Biochemist: What is the target, and where does the binder sit on it?

Structural biologist: It is a SWIM-type domain-containing protein from Acidianus, possibly just one domain of it. The site combines loops, strands and hydrophobic helical surfaces. All structures and binding effects here come from a prediction model, not from laboratory tests.

Biochemist: The target sequence is: MEKSRLLRKAKLAVENKRIVKIEVENSFLSVYIFLTNDIRRHRDHIMTENSCDCKYFIFNKIYLNKCFCYHVLALKYSLESEKNIITIKTDFSTFNQILLEIYNYGKSLKLRKLIYT

The starting minibinder, our first parent, is: SVEDLRRTLEFLEQNAREVERRGPRAARRRFFTIVFLREVIRRARAEGSPEALRLARRAERVLRRLQ

The predicted pose of the binder on its target:
């Protein structure tokens, strides 16, 4: 039952376009950002196809070897269906700014400016 | 390419220095840096050239400091 609820939550996140792919120029770096819709409770999360920096993933997948967080499930669903991933390309300087904003403030306004303009 | 691996590793080394400077307060950046150092190692070993293998060893040394 938890898996079914997480999958539904993941599909809704995909429909709401909460996943951004950042391709970093002149590198192999390609990261995914799961956008927060409520900075007071959650932050932007940095992801790969199989990992997320959220507390659920770090605690439950790494330490307890349990299921993926719904953020990674959403990413896997988007990649399988090729749906609703916003893709941008940045240089290392811009990417670093995005990361610093996430680490320091919980979300990146620079990222939002790039994807919504 | 080996150049892409090198540039990526240089970026991750910069992040690793910041993680070491900040200590426990940089836990999420530590996690990100570790994840991508492992990816550099995997790709460099798959590439297999002498230069790529040197990059893998360089990345491994950084990874040990962060763990």
């Amino acid at each position: 039952m938890e898996k079914s609820r997480l999958l539904r939550k993941a599909k809704l996140a995909v429909e709401n376009k909460r996943i951004v792919k950042i391709e970093v120029e002149n590198s192999f770096l390609s990261v995914y950002i799961f956008l927060t819709n409520d900075i007071r409770r959650h932050r932007d999360h940095i992801m790969t196809e199989n990992s997320c920096d959220c507390k659920y993933f770090i605690f439950n997948k790494i330490y307890l070897n349990k299921c993926f967080c719904y953020h990674v499930l959403a990413l896997k669903y988007s990649l399988e269906s090729e749906k609703n991933i916003i893709t941008i390309k940045t240089d290392f300087s811009t990417f670093n700014q995005i990361l610093l904003e996430i680490y320091n403030y919980g979300k990146s306004l620079k990222l939002r400016k790039l994807i919504y303009t | 390419s080996v150049e892409d691996l090198r540039r990526t590793l240089e970026f991750l080394e910069q992040n690793a220095r910041e993680v070491e400077r900040r200590g426990p307060r940089a836990a999420r950046r530590r996690f990100f840096t570790i994840v991508f150092l492992r990816e550099v190692i995997r790709r460099a070993r798959a590439e297999g050239s002498p230069e790529a293998l040197r990059l893998a060893r360089r990345a491994e040394r950084v990874l040990r400091r962060l763990q």

How do they meet?

Structural biologist: Through two binder helices. The first lies against the target's loop from N26 to L29 and the helix carrying F92, F95 and L99. The second also reaches the target's I46, D53 and I58.

Biochemist: Mutations always refer to the binder. Would R29K, F31Y and E39D together tighten or loosen the predicted grip?

Structural biologist: Loosen it, so the parent stays. Its R29 rests on target Y103, F31 on the stretch from S51 to I62, and E39 on target F28. The mutant has no reliable pose, so its contacts cannot identify a culprit.

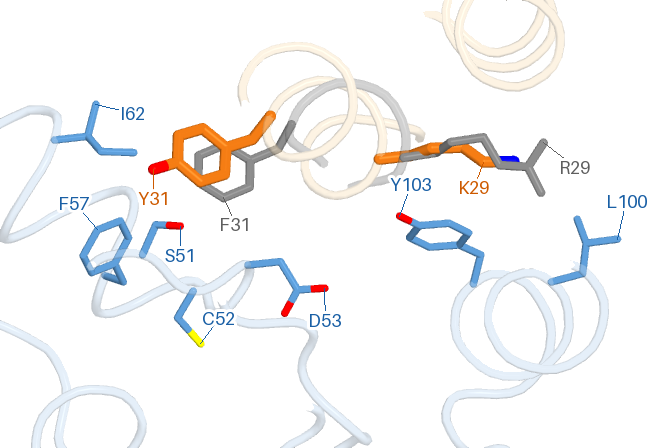
F31Y and R29K near target D53, F57 and Y103, with old side chains gray, new ones orange and target residues blue. Throughout, dashed lines are the polar contacts of just the one model drawn; only those that persist from model to model count as bonds in the text.

Biochemist: Verdict on F11W?

Structural biologist: Detrimental, as modelled. F11, in the first helix, nestles among target L29, F92, F95, N96 and L99. Tryptophan gains a hydrogen bond to N96 but loses L29 and F95. The larger ring probably fits this hydrophobic patch less well.

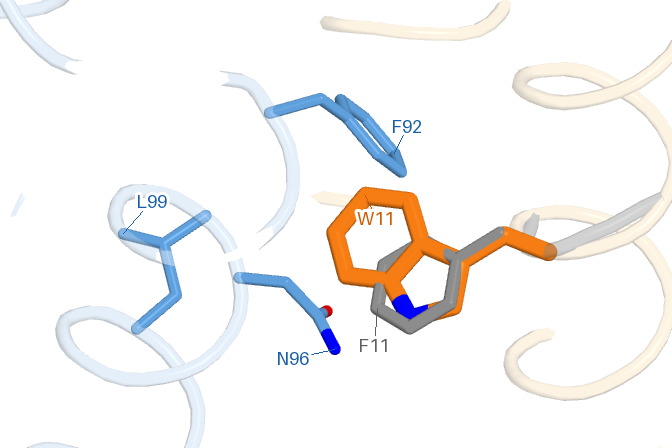
F11W beside target F92, N96 and L99, with the old binder laid onto the new pose.

Biochemist: Do T8I, F36L and V40F favour or disfavour binding?

Structural biologist: They are predicted to disfavour it. Position 8 keeps target F28 but trades L29 for F92. On the second helix, L36 only grazes target L29 and V31, where phenylalanine packed against both and T48, and F40 barely reaches target F28. Thinner packing may be responsible.

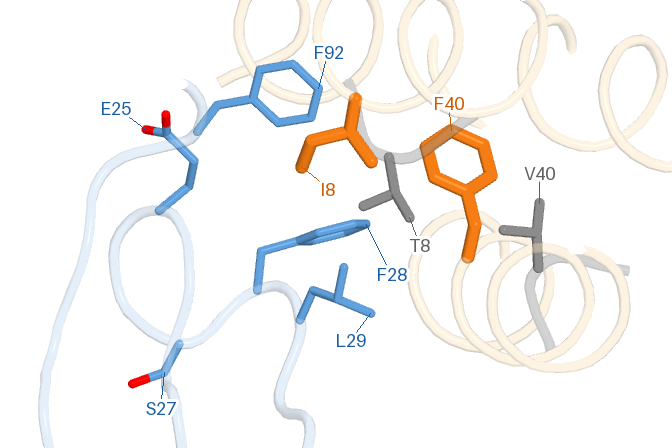
T8I and V40F near target F28, L29 and F92.

Biochemist: Would F31H tighten or loosen the grip?

Structural biologist: Tighten it, by prediction, and this becomes the parent. F31 touches target S51, C52, D53, F57, I58 and I62, while histidine packs only on D53. A smaller, polar ring may suit that acidic neighbour, though the contacts alone don't explain the gain.

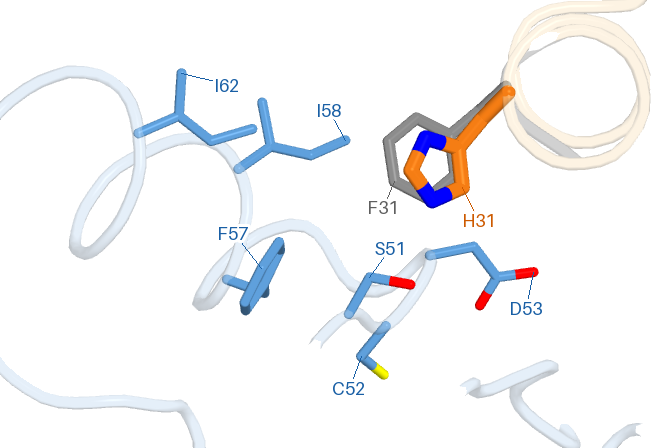
F31H among target S51, C52, D53, F57, I58 and I62.

Biochemist: Verdict on D4N, T8S and F36L?

Structural biologist: Computed to be detrimental. N4 adds target N26 to its S27 contact, but S8 merely brushes the loop that threonine packed on. L36 gives up target T48, which binder V35 picks up. Binder F11 also loses target L29, and binder R28 loses target Y103 and its salt bridge to D53. No one mutation can be blamed.

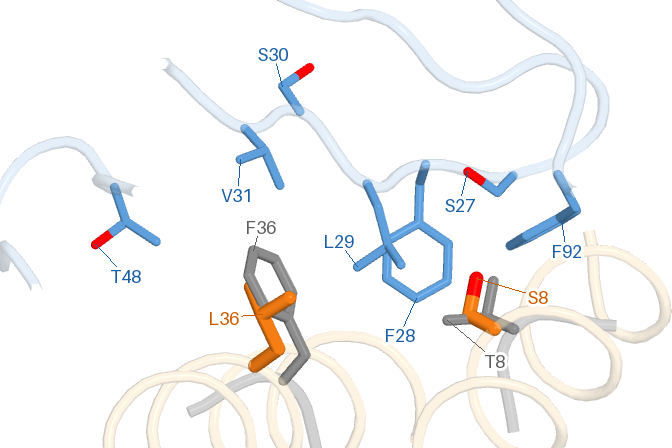
F36L and T8S near target F28, L29, V31 and T48.

Biochemist: Do R7H, F11V and R22Y favour or disfavour binding?

Structural biologist: They strongly disfavour it in the prediction, with no dependable pose. In the parent, R7 lies on target N26 and F92, and R22 skims target N104. Valine may be too small to fill F11's patch, but it isn't tested alone.

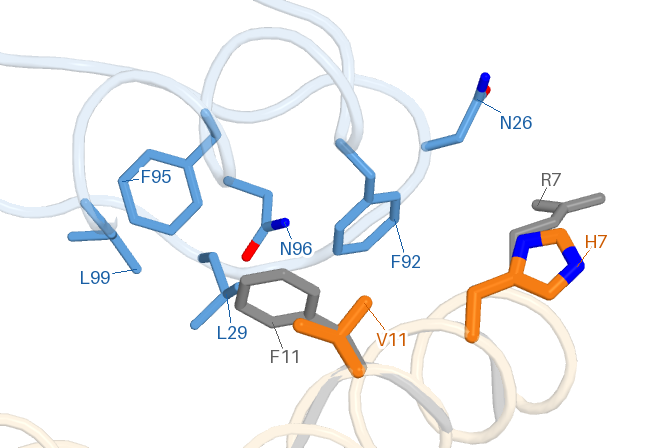
F11V and R7H near target N26, L29, F92 and F95, with the mutant laid onto the earlier design's pose.

Biochemist: Would T8S alone tighten or loosen the grip?

Structural biologist: The model says loosen. Serine keeps threonine's contacts with target F28 and L29 and adds a hydrogen bond to the F28 backbone. On the other helix, however, binder R28 loses Y103 and the D53 salt bridge. In this parent, a local gain may be outweighed by a shift elsewhere.

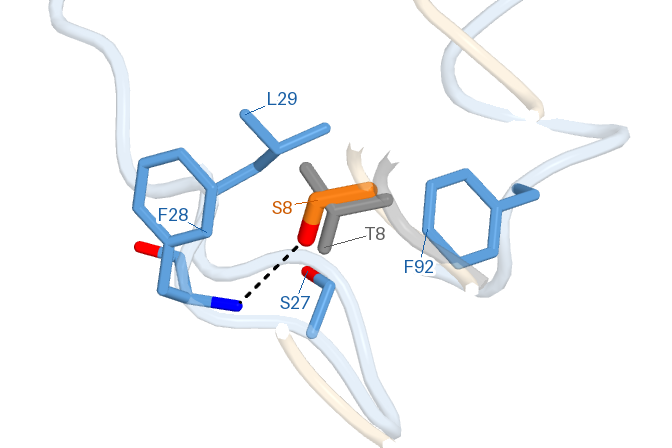
T8S beside target S27, F28, L29 and F92.

Biochemist: Verdict on R7H, T8N and F32M?

Structural biologist: Predicted to be about neutral, so the parent stays. H7 loses target N26 and scarcely meets F92, while N8 adds a hydrogen bond to target S27. Position 32 keeps target I46 but exchanges F95 and L99 for M47 and D53. Binder H31 gains a hydrogen bond to target S51, while R28 loses its salt bridge. Gains and losses may roughly cancel.

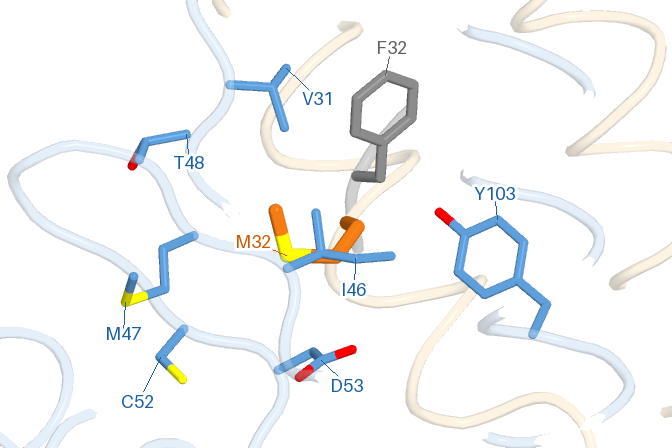
F32M near target I46, M47 and D53.

Biochemist: Does R28Y favour or disfavour binding?

Structural biologist: It is expected to disfavour it heavily. Binder R28 forms a salt bridge with target D53, hydrogen-bonds to its backbone and packs on Y103. Tyrosine still touches target R43 and D53 but loses those interactions. I infer that a long, positive side chain suits this spot, despite the like charge of target R43.

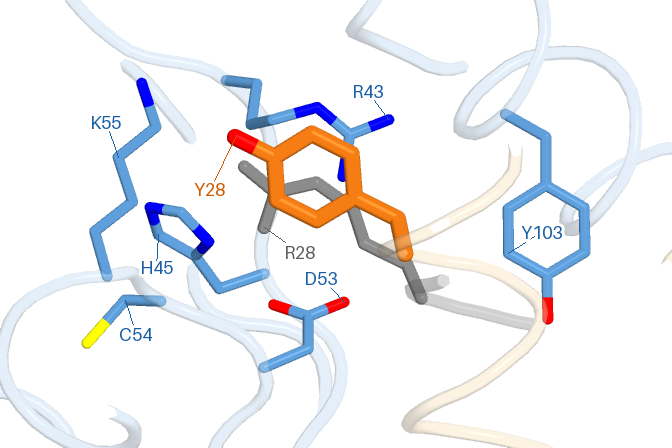
R28Y near target R43, D53 and Y103.

Biochemist: Would R7A tighten or loosen the grip?

Structural biologist: Loosen it, as computed. Alanine retains target F92 but no longer reaches N26, and binder R28 slips off target Y103. Arginine's length probably helps it span the loop and the helix.

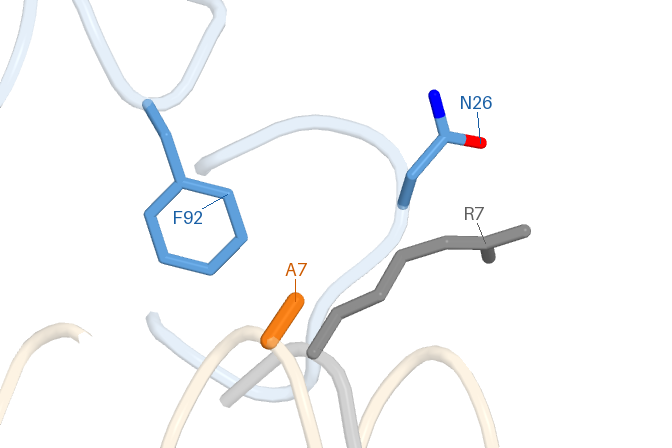
R7A beside target N26 and F92.

Biochemist: Verdict on R7H, Q14N and E39D?

Structural biologist: Detrimental in the model. H7 keeps target F92 and hydrogen-bonds to the N26 backbone. Position 14 has no stable contact either way, and the shorter D39 loses target F28. Binder D4 picks up F28, but T8 leaves it, F11 leaves target N96, and R28's salt bridge goes. The cost could lie in any of these changes.

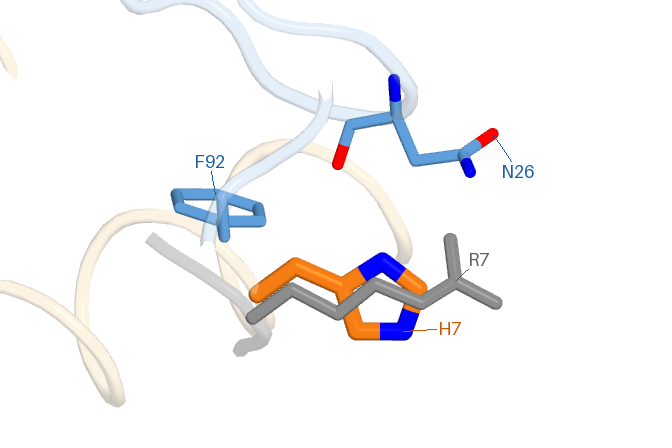
R7H beside target N26 and F92.

Biochemist: Do D4N, E39Q and V40A favour or disfavour binding?

Structural biologist: They are predicted to favour it, and all carry forward into a new parent. N4 reaches target N26 and F28 as well as S27. Q39 and A40 both leave F28, with Q39 just brushing target T48, and binder T8 stops packing on F28. Removing two negative charges may help near the target's acidic residues, but no mutation is isolated.

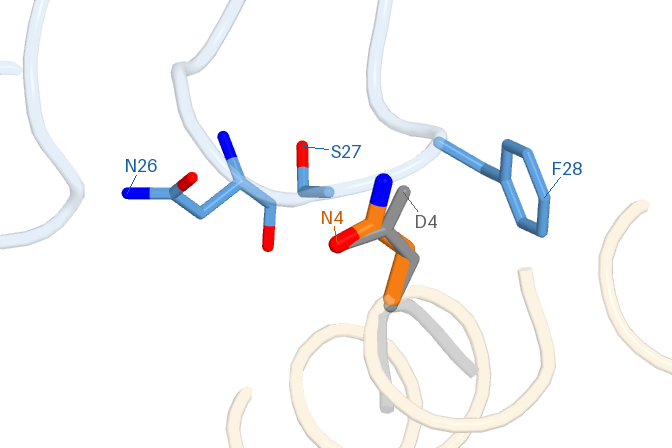
D4N beside target N26, S27 and F28.

Biochemist: In this parent, would R7A tighten or loosen the grip?

Structural biologist: Loosen it again, by prediction. Target F92 is kept and N26 lost, this time with no other contact changing, which supports the idea that reach matters at position 7.

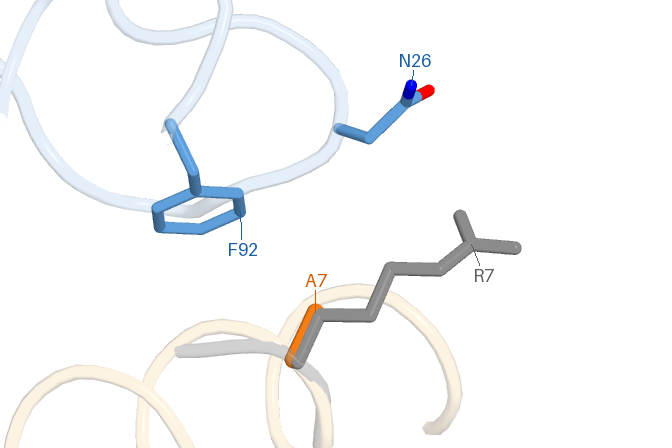
R7A in the newer parent, beside target N26 and F92.

Biochemist: Verdict on S1P, T8I and R28F?

Structural biologist: Severely detrimental, as modelled, and no trustworthy pose emerges. The parent's S1, at the binder's tip, hardly touches target F28. Its T8 hydrogen-bonds to the F28 backbone, and R28 to the D53 backbone. Neither isoleucine nor phenylalanine has a side chain able to do that, which may contribute.

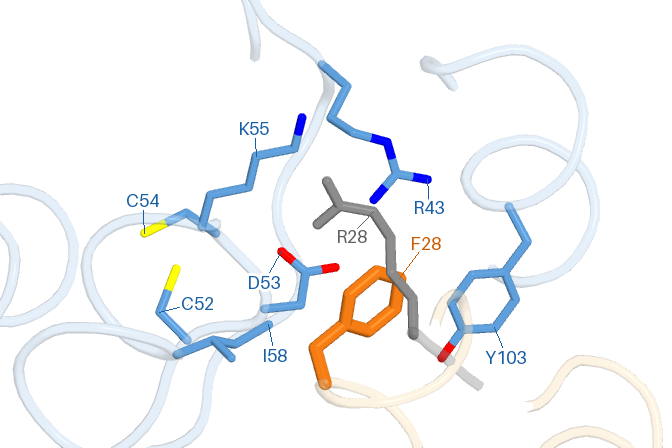
R28F near target R43, D53 and Y103.

Biochemist: Do T8S, A27I and F36L favour or disfavour binding?

Structural biologist: They strongly favour it in the prediction, and this mutant becomes the parent. S8 keeps the backbone hydrogen bond and L29 contact and adds packing on target F28. On the second helix, I27 reaches target I58, where alanine had no steady contact, while L36 sits more lightly than phenylalanine over target L29, V31 and T48. Binder A40 gains F28 as N4 loses it. The new hydrophobic contact is a tempting explanation, since T8S and F36L appear in earlier losing mutants, but the parent differs too and A27I is never tested alone.

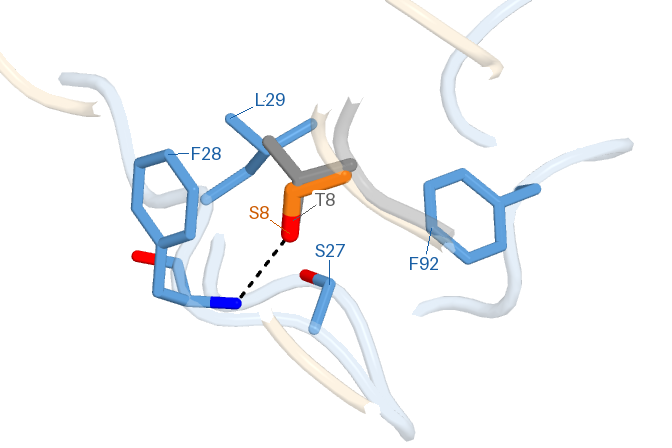
T8S in the newer parent, beside target S27, F28, L29 and F92.

Biochemist: Would V35F, L36R and A40I tighten or loosen the grip?

Structural biologist: The model has it loosening greatly, with no credible pose. The parent's V35 packs on target T48 and S51, L36 skims L29 and V31, and A40 meets F28. Extra bulk, or a charge against hydrophobic residues, could be the trouble.

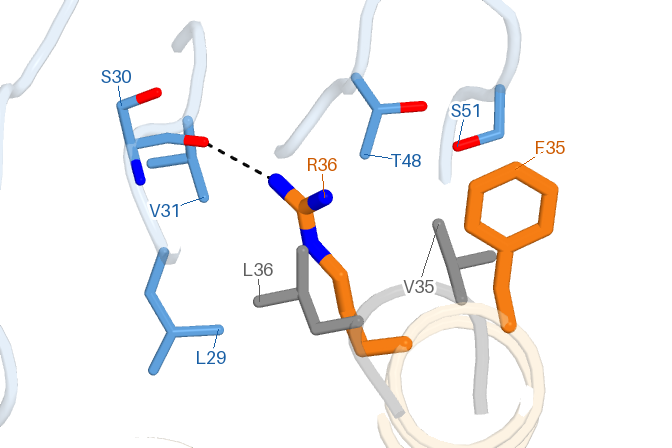
L36R and V35F near target L29, V31, T48 and S51.

Biochemist: Verdict on N4F, L5E and R28S?

Structural biologist: Predicted to be highly detrimental. F4 keeps target N26 but loses S27, and the charged E5 abandons target F28, where leucine packed. S28 still hydrogen-bonds to the D53 backbone but loses target R43. Binder R7, S8 and F11 also lose contacts with the N26 to L29 loop, so the damage seems spread across both helices.

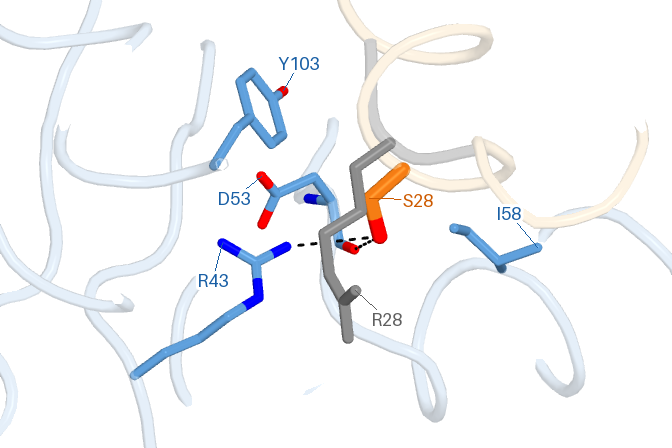
R28S near target R43, D53, I58 and Y103.

Biochemist: Which design is best overall?

Structural biologist: The one carrying D4N, T8S, A27I, F31H, F36L, E39Q and V40A. It is predicted to bind far better than the start, with a confidently modelled interface.

Its sequence is: SVENLRRSLEFLEQNAREVERRGPRAIRRRHFTIVLLRQAIRRARAEGSPEALRLARRAERVLRRLQ

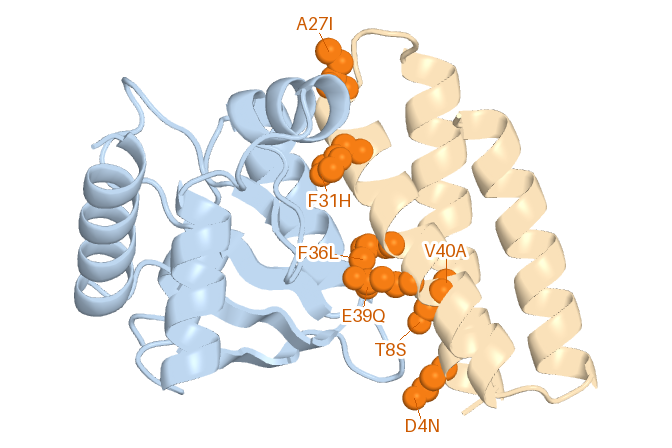
The final complex, with the target pale blue, the binder pale orange and side chains that differ from the start as orange spheres.

Biochemist: So what does this target want from a binder?

Structural biologist: On the first helix, the predictions favour phenylalanine at 11 for the target's patch around F92 and F95, and a long arginine at 7 reaching N26. The best design meets the target's F28 loop with hydrophobic L5 and small, polar N4 and S8, though serine's value depends on context.

On the second helix, they favour arginine at 28 and histidine at 31 beside target D53. The final R28 has no salt bridge, and H31 now hydrogen-bonds to the target's C52 backbone and packs on F57 and I58. Less certainly, they favour hydrophobic I27 against target I58, F32 against I46, F95 and L99, and neutral residues at 4 and 39.

They argue against replacing binder R28, resizing F11 or trimming R7 to alanine. On evidence from combined mutations only, also avoid charge at 5 or 36 and bulk at 35 or 40.